Nanobody variants against SRP19

Our target is SRP19 from Candidatus Marsarchaeota: MINREGRRIYVAYFDSELSRKVRRVAKNLALKNPTLAEVKSACDELGYKCALLESAKHPAVWWKDEGAVEIVGVPKKKALLEIAKSIRSLREKTKVEKTG

We start from this nanobody, numbered sequentially rather than by an antibody scheme: EVQLVESGGGLVQPGGSLRLSCAASGFPISTHLMSWVRQAPGKGLEWIGRINILGSTDYNPSLKSLVTISRDNSKNTLYLQMNSLRAEDTATYYCARSVYGYDLYYGESAIWGQGTTVTVSS

Computed backbone of the complex, before any changes:
């Protein structure tokens, strides 16, 4: 069975330093300097299959070269919210492990 | 060190219920995707379900009506509740970190417990 409806999620969608024309999550969920690795890790911890698109560039911010993932099996709006929350949680995990 | 230890297995009669536990140490289960997987004698691994870091659960459709996954973050413990057990549910049950679905996709740091054996017999 072929899944024909992948959704592209650019790393730039989460960037707190970008305007709402590019950022697709609320500012209170946005992240400073989001990375493709963080988005991929969020996919893993949420249980979503995400293919890395390392060379993908959002047209409005092509110079950032931060990449994207292609995600299947979940609505794009839900994926954006959960990925943002997951990255915030993972960043808190990193802080706890460093102090331990 | 990171460890997962399953418990709660044993002999149960058909139609019975059982709750399995998975005690985690070395990491908070609230920050990882956690899954239950089983292996019946002579069979391959079968994914049961998962709970993600946001608390959302997903289950193998063939088992969805029979199982419930939960966790207690204060005890760092994952649970599998099983109901209406049948002989085909006889298996070794494993908890695992970073196992995604019934195709058994794994995360970078997949960790498995030793398993606990459930026998359903009249």
């Amino acid at each position: 069975m072929i899944n024909r409806e992948g959704r592209r999620i650019y790393v730039a969608y989460f960037d707190s330093e970008l305007s709402r024309k590019v950022r697709r999550v609320a500012k209170n969920l946005a992240l400073k300097n989001p990375t493709l690795a963080e988005v991929k890790s969020a996919c893993d911890e949420l249980g979503y299959k995400c293919a890395l698109l390392e060379s993908a560039k959002h047209p409005a911010v092509w110079w950032k070269d931060e990449g994207a993932v292609e995600i299947v099996g979940v609505p794009k709006k839900k994926a954006l919210l959960e990925i943002a929350k997951s990255i915030r949680s993972l960043r808190e995990k990193t802080k706890v492990e460093k102090t331990g | 060190e990171v460890q997962l230890v399953e418990s709660g297995g044993g002999l149960v009669q058909p139609g019975g219920s059982l709750r399995l536990s998975c005690a985690a140490s070395g990491f908070p289960i609230s920050t990882h995707l956690m899954s239950w997987v089983r292996q019946a004698p002579g069979k391959g691994l079968e994914w049961i379900g998962r709970i993600n870091i946001l608390g959302s659960t997903d289950y193998n459709p063939s088992l969805k009506s029979l199982v419930t996954i939960s966790r207690d973050n204060s005890k760092n413990t994952l649970y599998l509740q099983m109901n209406s057990l049948r002989a085909e549910d006889t298996a070794t049950y494993y908890c695992a970190r970073s196992v995604y679905g019934y195709d058994l996709y794994y995360g970078e740091s997949a960790i498995w417990g030793q398993g606990t054996t459930v026998t359903v017999s009249s």

Every structure and binding effect here is a model's prediction, not an experimental measurement.

We begin with H32E in the nanobody's CDR1, where the histidine lies against target K93 and hydrogen bonds to it. The variant underperforms our reference, the starting design, in silico. It has no reliable pose, so contacts cannot tell us why, but an opposite charge near that lysine is apparently not enough.

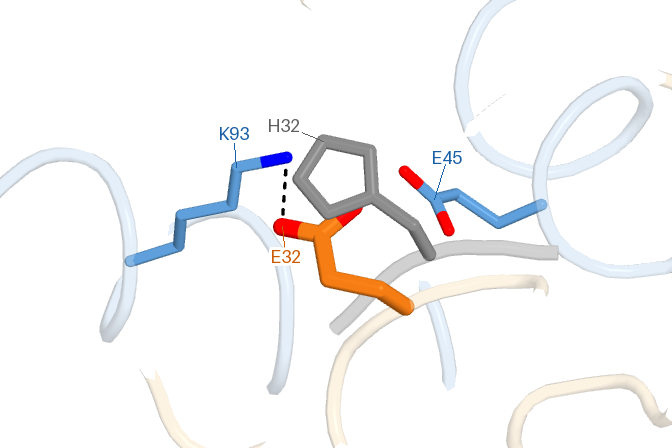
H32E with target E45 and K93, showing the old side chain in gray, the new one in orange and target residues in blue. Dashes in these pictures mark polar contacts in a single prediction; the discussion ignores those that don't recur across predictions.

Next is I53Y in CDR2, where the isoleucine rests against target E45 and S86. In silico, this underperforms the reference, and the model cannot place it with confidence. Both target residues belong to helices, which may leave little room for an aromatic ring.

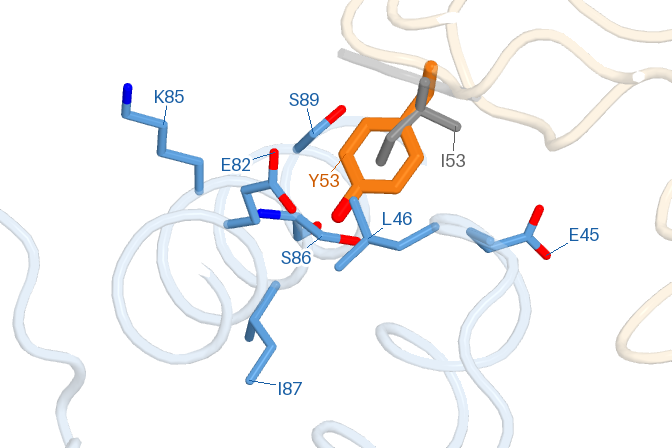
I53Y, laid onto the reference pose, with target residues including E45, L46 and S86.

Now we pair L33G in CDR1 with Y105F in CDR3. L33 touches target E45 and G47 and makes a backbone hydrogen bond to E45, while Y105 touches and hydrogen bonds to target K49. The pair roughly matches the reference in silico and is not kept. G33 retains the backbone bond, F105 has no lasting contact, and binder S98 gains a hydrogen bond to target E45. Either the lost contacts matter little or the new bond makes up for them.

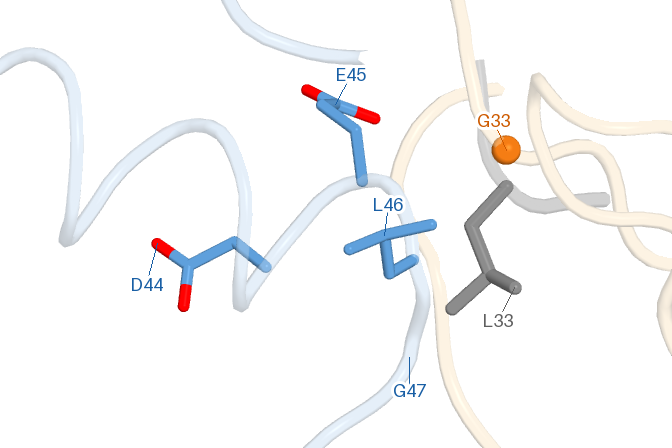
L33G with target D44, E45, L46 and G47.

Back in CDR2, take I53V with L54F. I53 touches target E45 and S86, and L54 touches target L46 and E82. Together they underperform in silico, leaving no dependable pose. Both positions stay hydrophobic, so shape probably matters here, though we cannot say which edit is responsible.

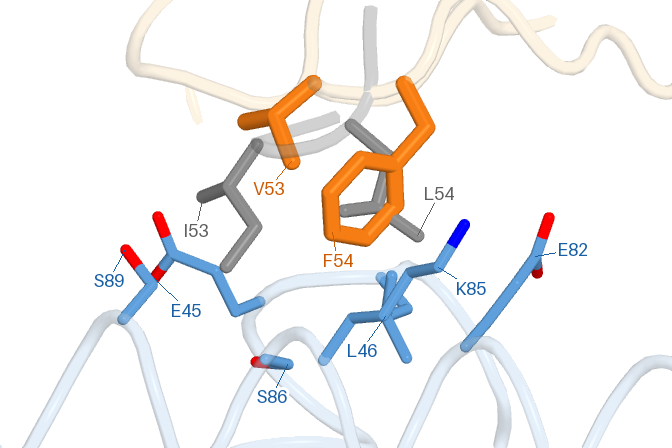
I53V and L54F with target residues including E45, L46, E82 and S86.

What about T31R? This CDR1 threonine sits against target K93. Arginine underperforms it in silico, and the placement is uncertain. A long, positive side chain may be a poor neighbor for the target's lysine, in size as well as charge.

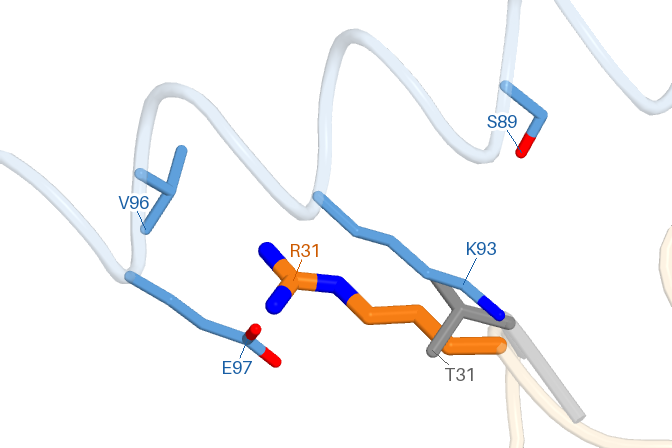
T31R with target S89, K93, V96 and E97.

With I53T we return to the isoleucine beside target E45 and S86. The result underperforms the reference in silico, with no trustworthy pose. Threonine branches like isoleucine but is shorter and polar, so it plausibly fills this space less well.

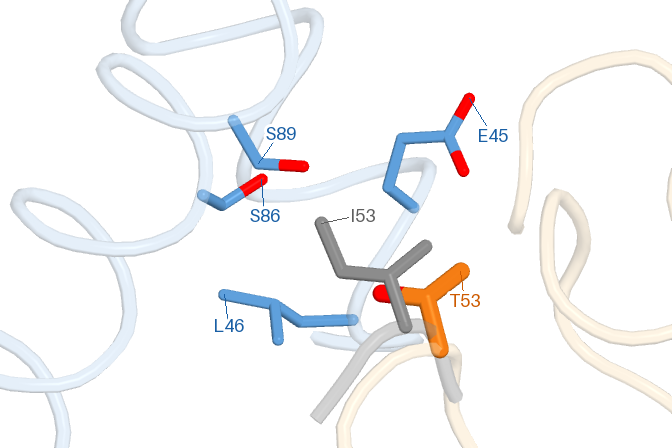
I53T with target E45, L46, S86 and S89.

L33I swaps in an isomer of the leucine that touches target E45 and G47 and forms the backbone bond to E45. It underperforms in silico, and no clear pose emerges. Since glycine is tolerated alongside Y105F, lost side-chain contact seems an incomplete explanation. Perhaps branching next to the backbone disturbs the hydrogen bond that both leucine and glycine allow.

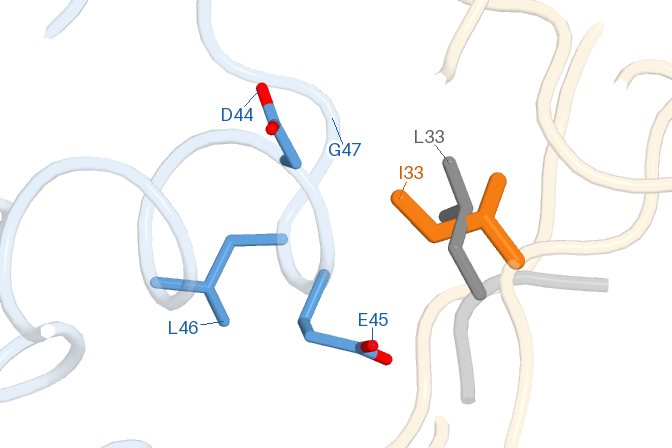
L33I with target D44, E45, L46 and G47.

The next trial combines T31R and L54T, changing the threonine on target K93 and the leucine on target L46 and E82. In silico the combination underperforms, without a reliable placement. T31R already does that alone, so we learn little about L54T.

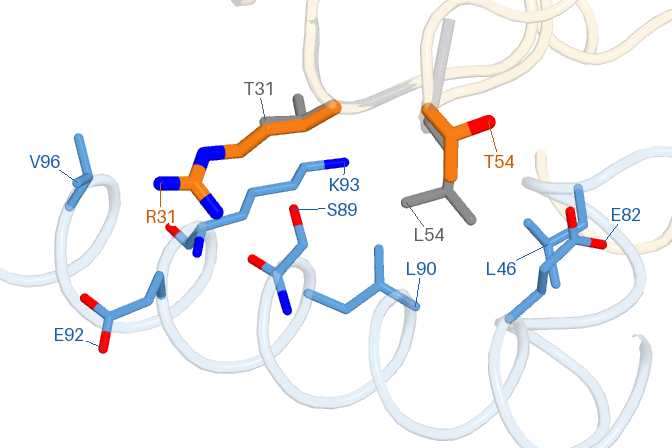
T31R and L54T, laid onto the reference pose, with target residues including L46, E82 and K93.

Consider L54S with Y100F. L54 lies on target L46 and E82, while Y100, in CDR3, touches target D44 and hydrogen bonds to it. This variant underperforms in silico, and its pose is unresolved. Serine gives up hydrophobic surface and phenylalanine gives up a hydroxyl, and either loss could be the cause.

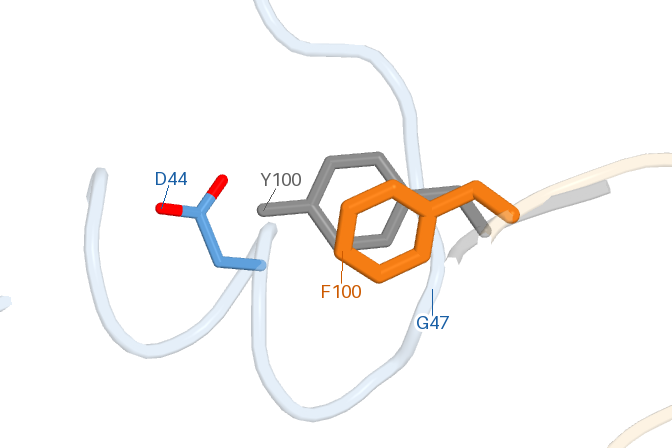
Y100F, laid onto the reference pose, with target D44 and G47.

T31N and H32Y change the two CDR1 neighbors that meet target K93. They underperform the reference in silico, with no contacts we can trust. The amide, the larger ring or both may fit poorly against the target helix.

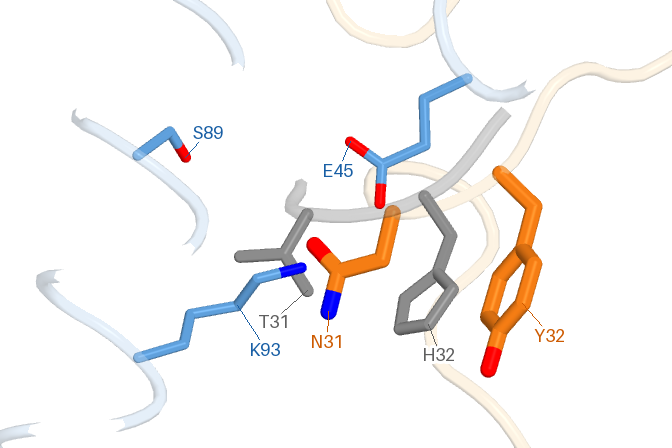
T31N and H32Y with target E45, S89 and K93.

Now come P28T in CDR1 and G101D in CDR3, where neither old residue holds a steady contact with the target. This pair outperforms the reference in silico, and we carry both edits forward. T28 still has no regular partner, but D101 forms a salt bridge with target K49. Binder I53 also gains contact with target L46 and loses S86. The new charge pair is the likeliest explanation, although neither edit is tested alone.

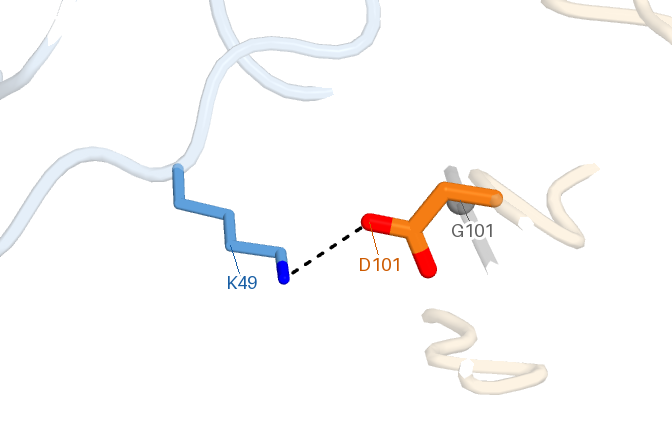
G101D with target K49.

On this new reference we try T28Q with I53Y. T28 has no consistent contact, while I53 touches target E45, L46 and L90 and shares a backbone-to-backbone hydrogen bond with E45. The variant underperforms by a wide margin in silico and cannot be placed reliably. That fits the earlier suggestion that tyrosine is too bulky here, though T28Q may contribute.

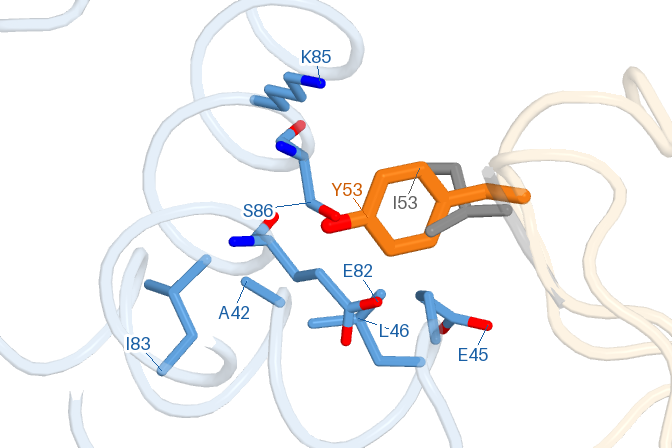
I53Y, laid onto the reference pose, with target residues including E45, L46 and S86.

Then we have T31Q with L54N. T31 leans on target K93, and L54 on target L46, E82 and K85. In silico these edits underperform heavily, and the pose is in doubt. Asparagine may be too polar for a patch made of leucine and the carbon stems of charged side chains, or glutamine too long for its site.

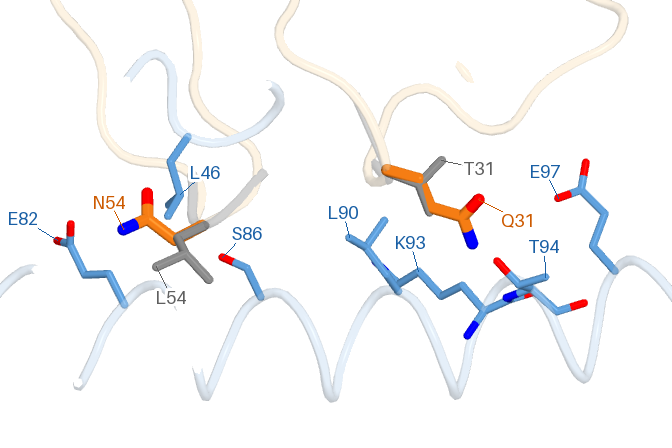
T31Q and L54N, laid onto the reference pose, with target residues including L46, E82 and K93.

F27K in CDR1 comes with R50W in CDR2. F27 has no sustained target contact, whereas R50 touches target G47 and hydrogen bonds to its backbone. The pair greatly underperforms in silico, with no credible pose. Tryptophan may not reproduce arginine's flexible reach, and losing the phenylalanine could unsettle CDR1 itself.

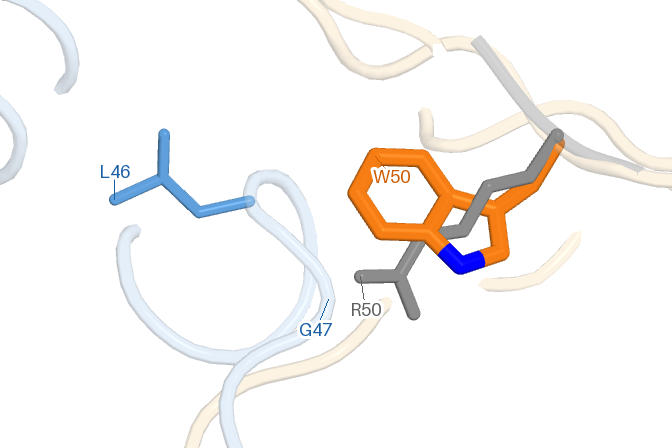
R50W, laid onto the reference pose, with target L46 and G47.

S98G removes a CDR3 side chain that only grazes target E45. It outperforms the reference in silico and is kept. G98 makes no stable target contact, but binder I53 regains target S86. The benefit may be indirect, with glycine giving the loops room to settle, though the contacts do not establish that.

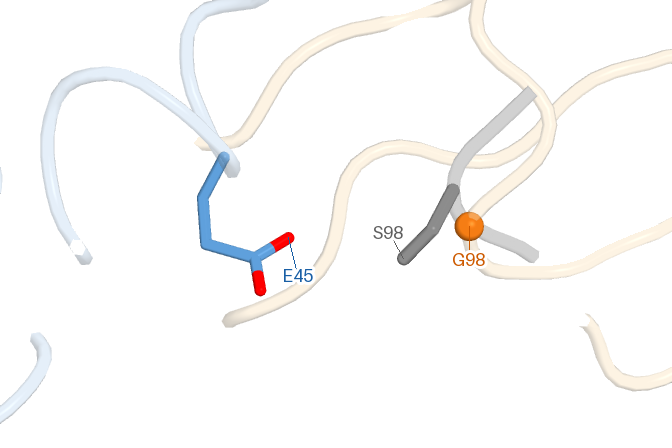
S98G with target E45.

From there we try R50T with I53K. R50 now simply touches target G47, and I53 sits among target E45, L46, S86 and L90, keeping its backbone bond to E45. The variant underperforms sharply in silico, and the model finds no convincing placement. A charge in that partly hydrophobic site could be costly, as could shortening the arginine.

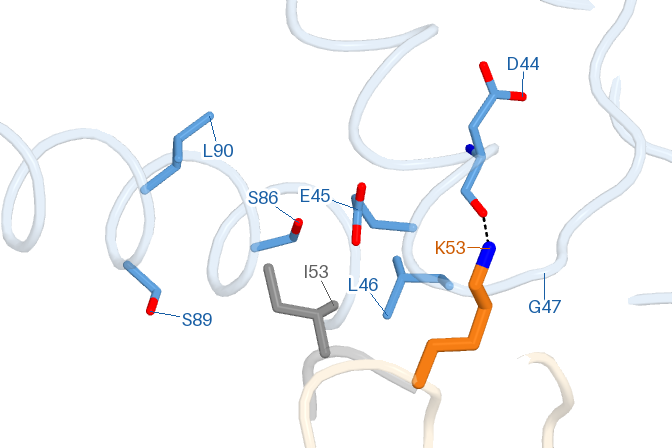
I53K with target residues including E45, L46, S86 and L90.

L104F and Y106H alter two CDR3 residues with no persistent target contact. In silico the variant is about level with the reference, which stays as it is. Neither new side chain engages the target, which probably explains why so little changes.

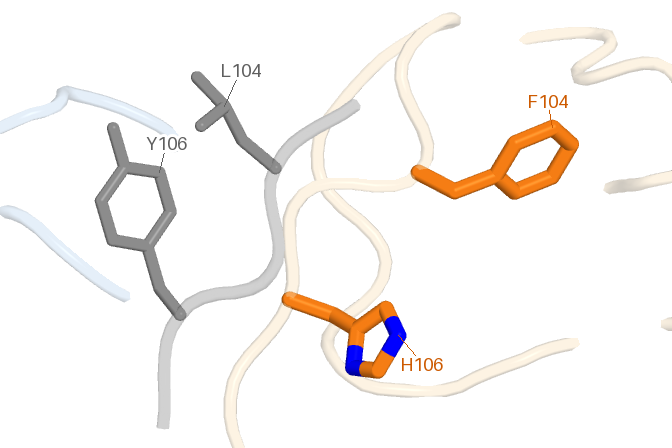
L104F and Y106H, with the old binder laid onto the new pose and no target residue near enough to draw.

Now take T28E in CDR1 with E108P in CDR3. In the current reference T28 touches target K93, while E108 has no steady partner on the target. The pair outperforms the reference in silico, and both edits stay. E28 just brushes target E97, and P108 just brushes target D44. Elsewhere, binder L54 picks up target K85, and binder Y100 picks up target Y48 and K49. Proline might steady CDR3, or help by removing a negative charge near target D44, but the faint direct contacts explain little and we cannot separate the edits.

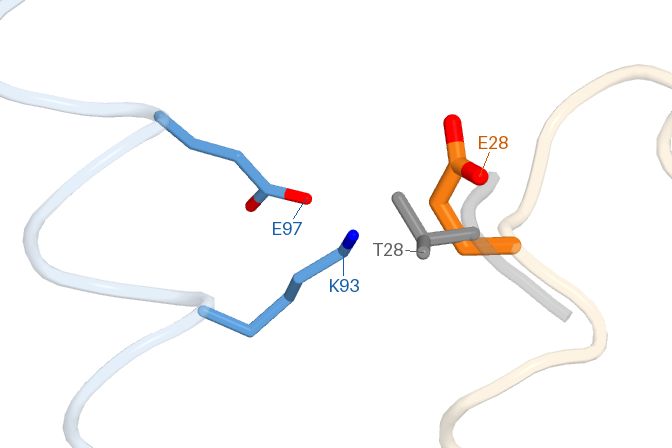
T28E with target K93 and E97.

That variant is our best overall. It differs from the start by P28E, S98G, G101D and E108P, and it far outperforms the start in silico, although its predicted interface is only moderately confident.

Here is its sequence: EVQLVESGGGLVQPGGSLRLSCAASGFEISTHLMSWVRQAPGKGLEWIGRINILGSTDYNPSLKSLVTISRDNSKNTLYLQMNSLRAEDTATYYCARGVYDYDLYYGPSAIWGQGTTVTVSS

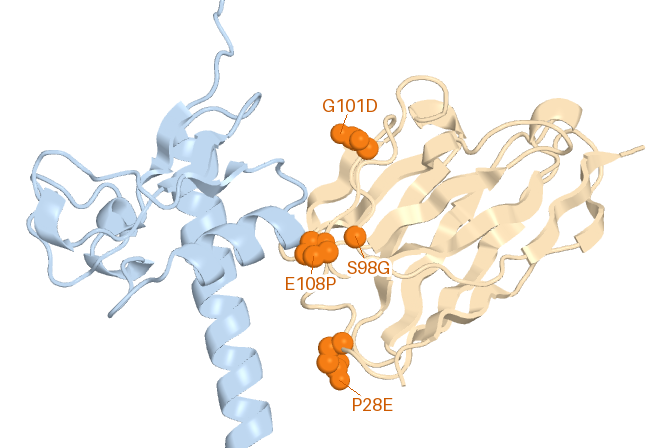
The whole final complex, with the target in pale blue, the binder in pale orange and side chains that differ from the start as orange spheres.

So what does this target want from a binder? The predictions favor aliphatic side chains against its helices, with binder I53 among target E45, L46, S86 and L90, and binder L54 on target L46, E82 and K85. They also favor a row of hydrogen bonds along target D44 to G47. On the binder's side, Y100 bonds to target D44, L33 and I53 make backbone bonds with target E45, and the polar N52 and R50 reach the backbone of target L46 and G47, respectively. In CDR1, the small T31 stays on target K93, and H32 ends up on target E45.

Around that core, the favored designs offer target K49 an acidic partner at binder position 101 and have glycine at 98, with E28 and P108 supported only as a pair. The predictions argue against tyrosine or threonine at binder position 53, isoleucine at 33, arginine at 31 and glutamate at 32. Replacing binder R50 or L54 also looks unfavorable, though only paired edits speak to that. What the predictions favor is keeping the close-fitting core and adjusting the loop residues around it.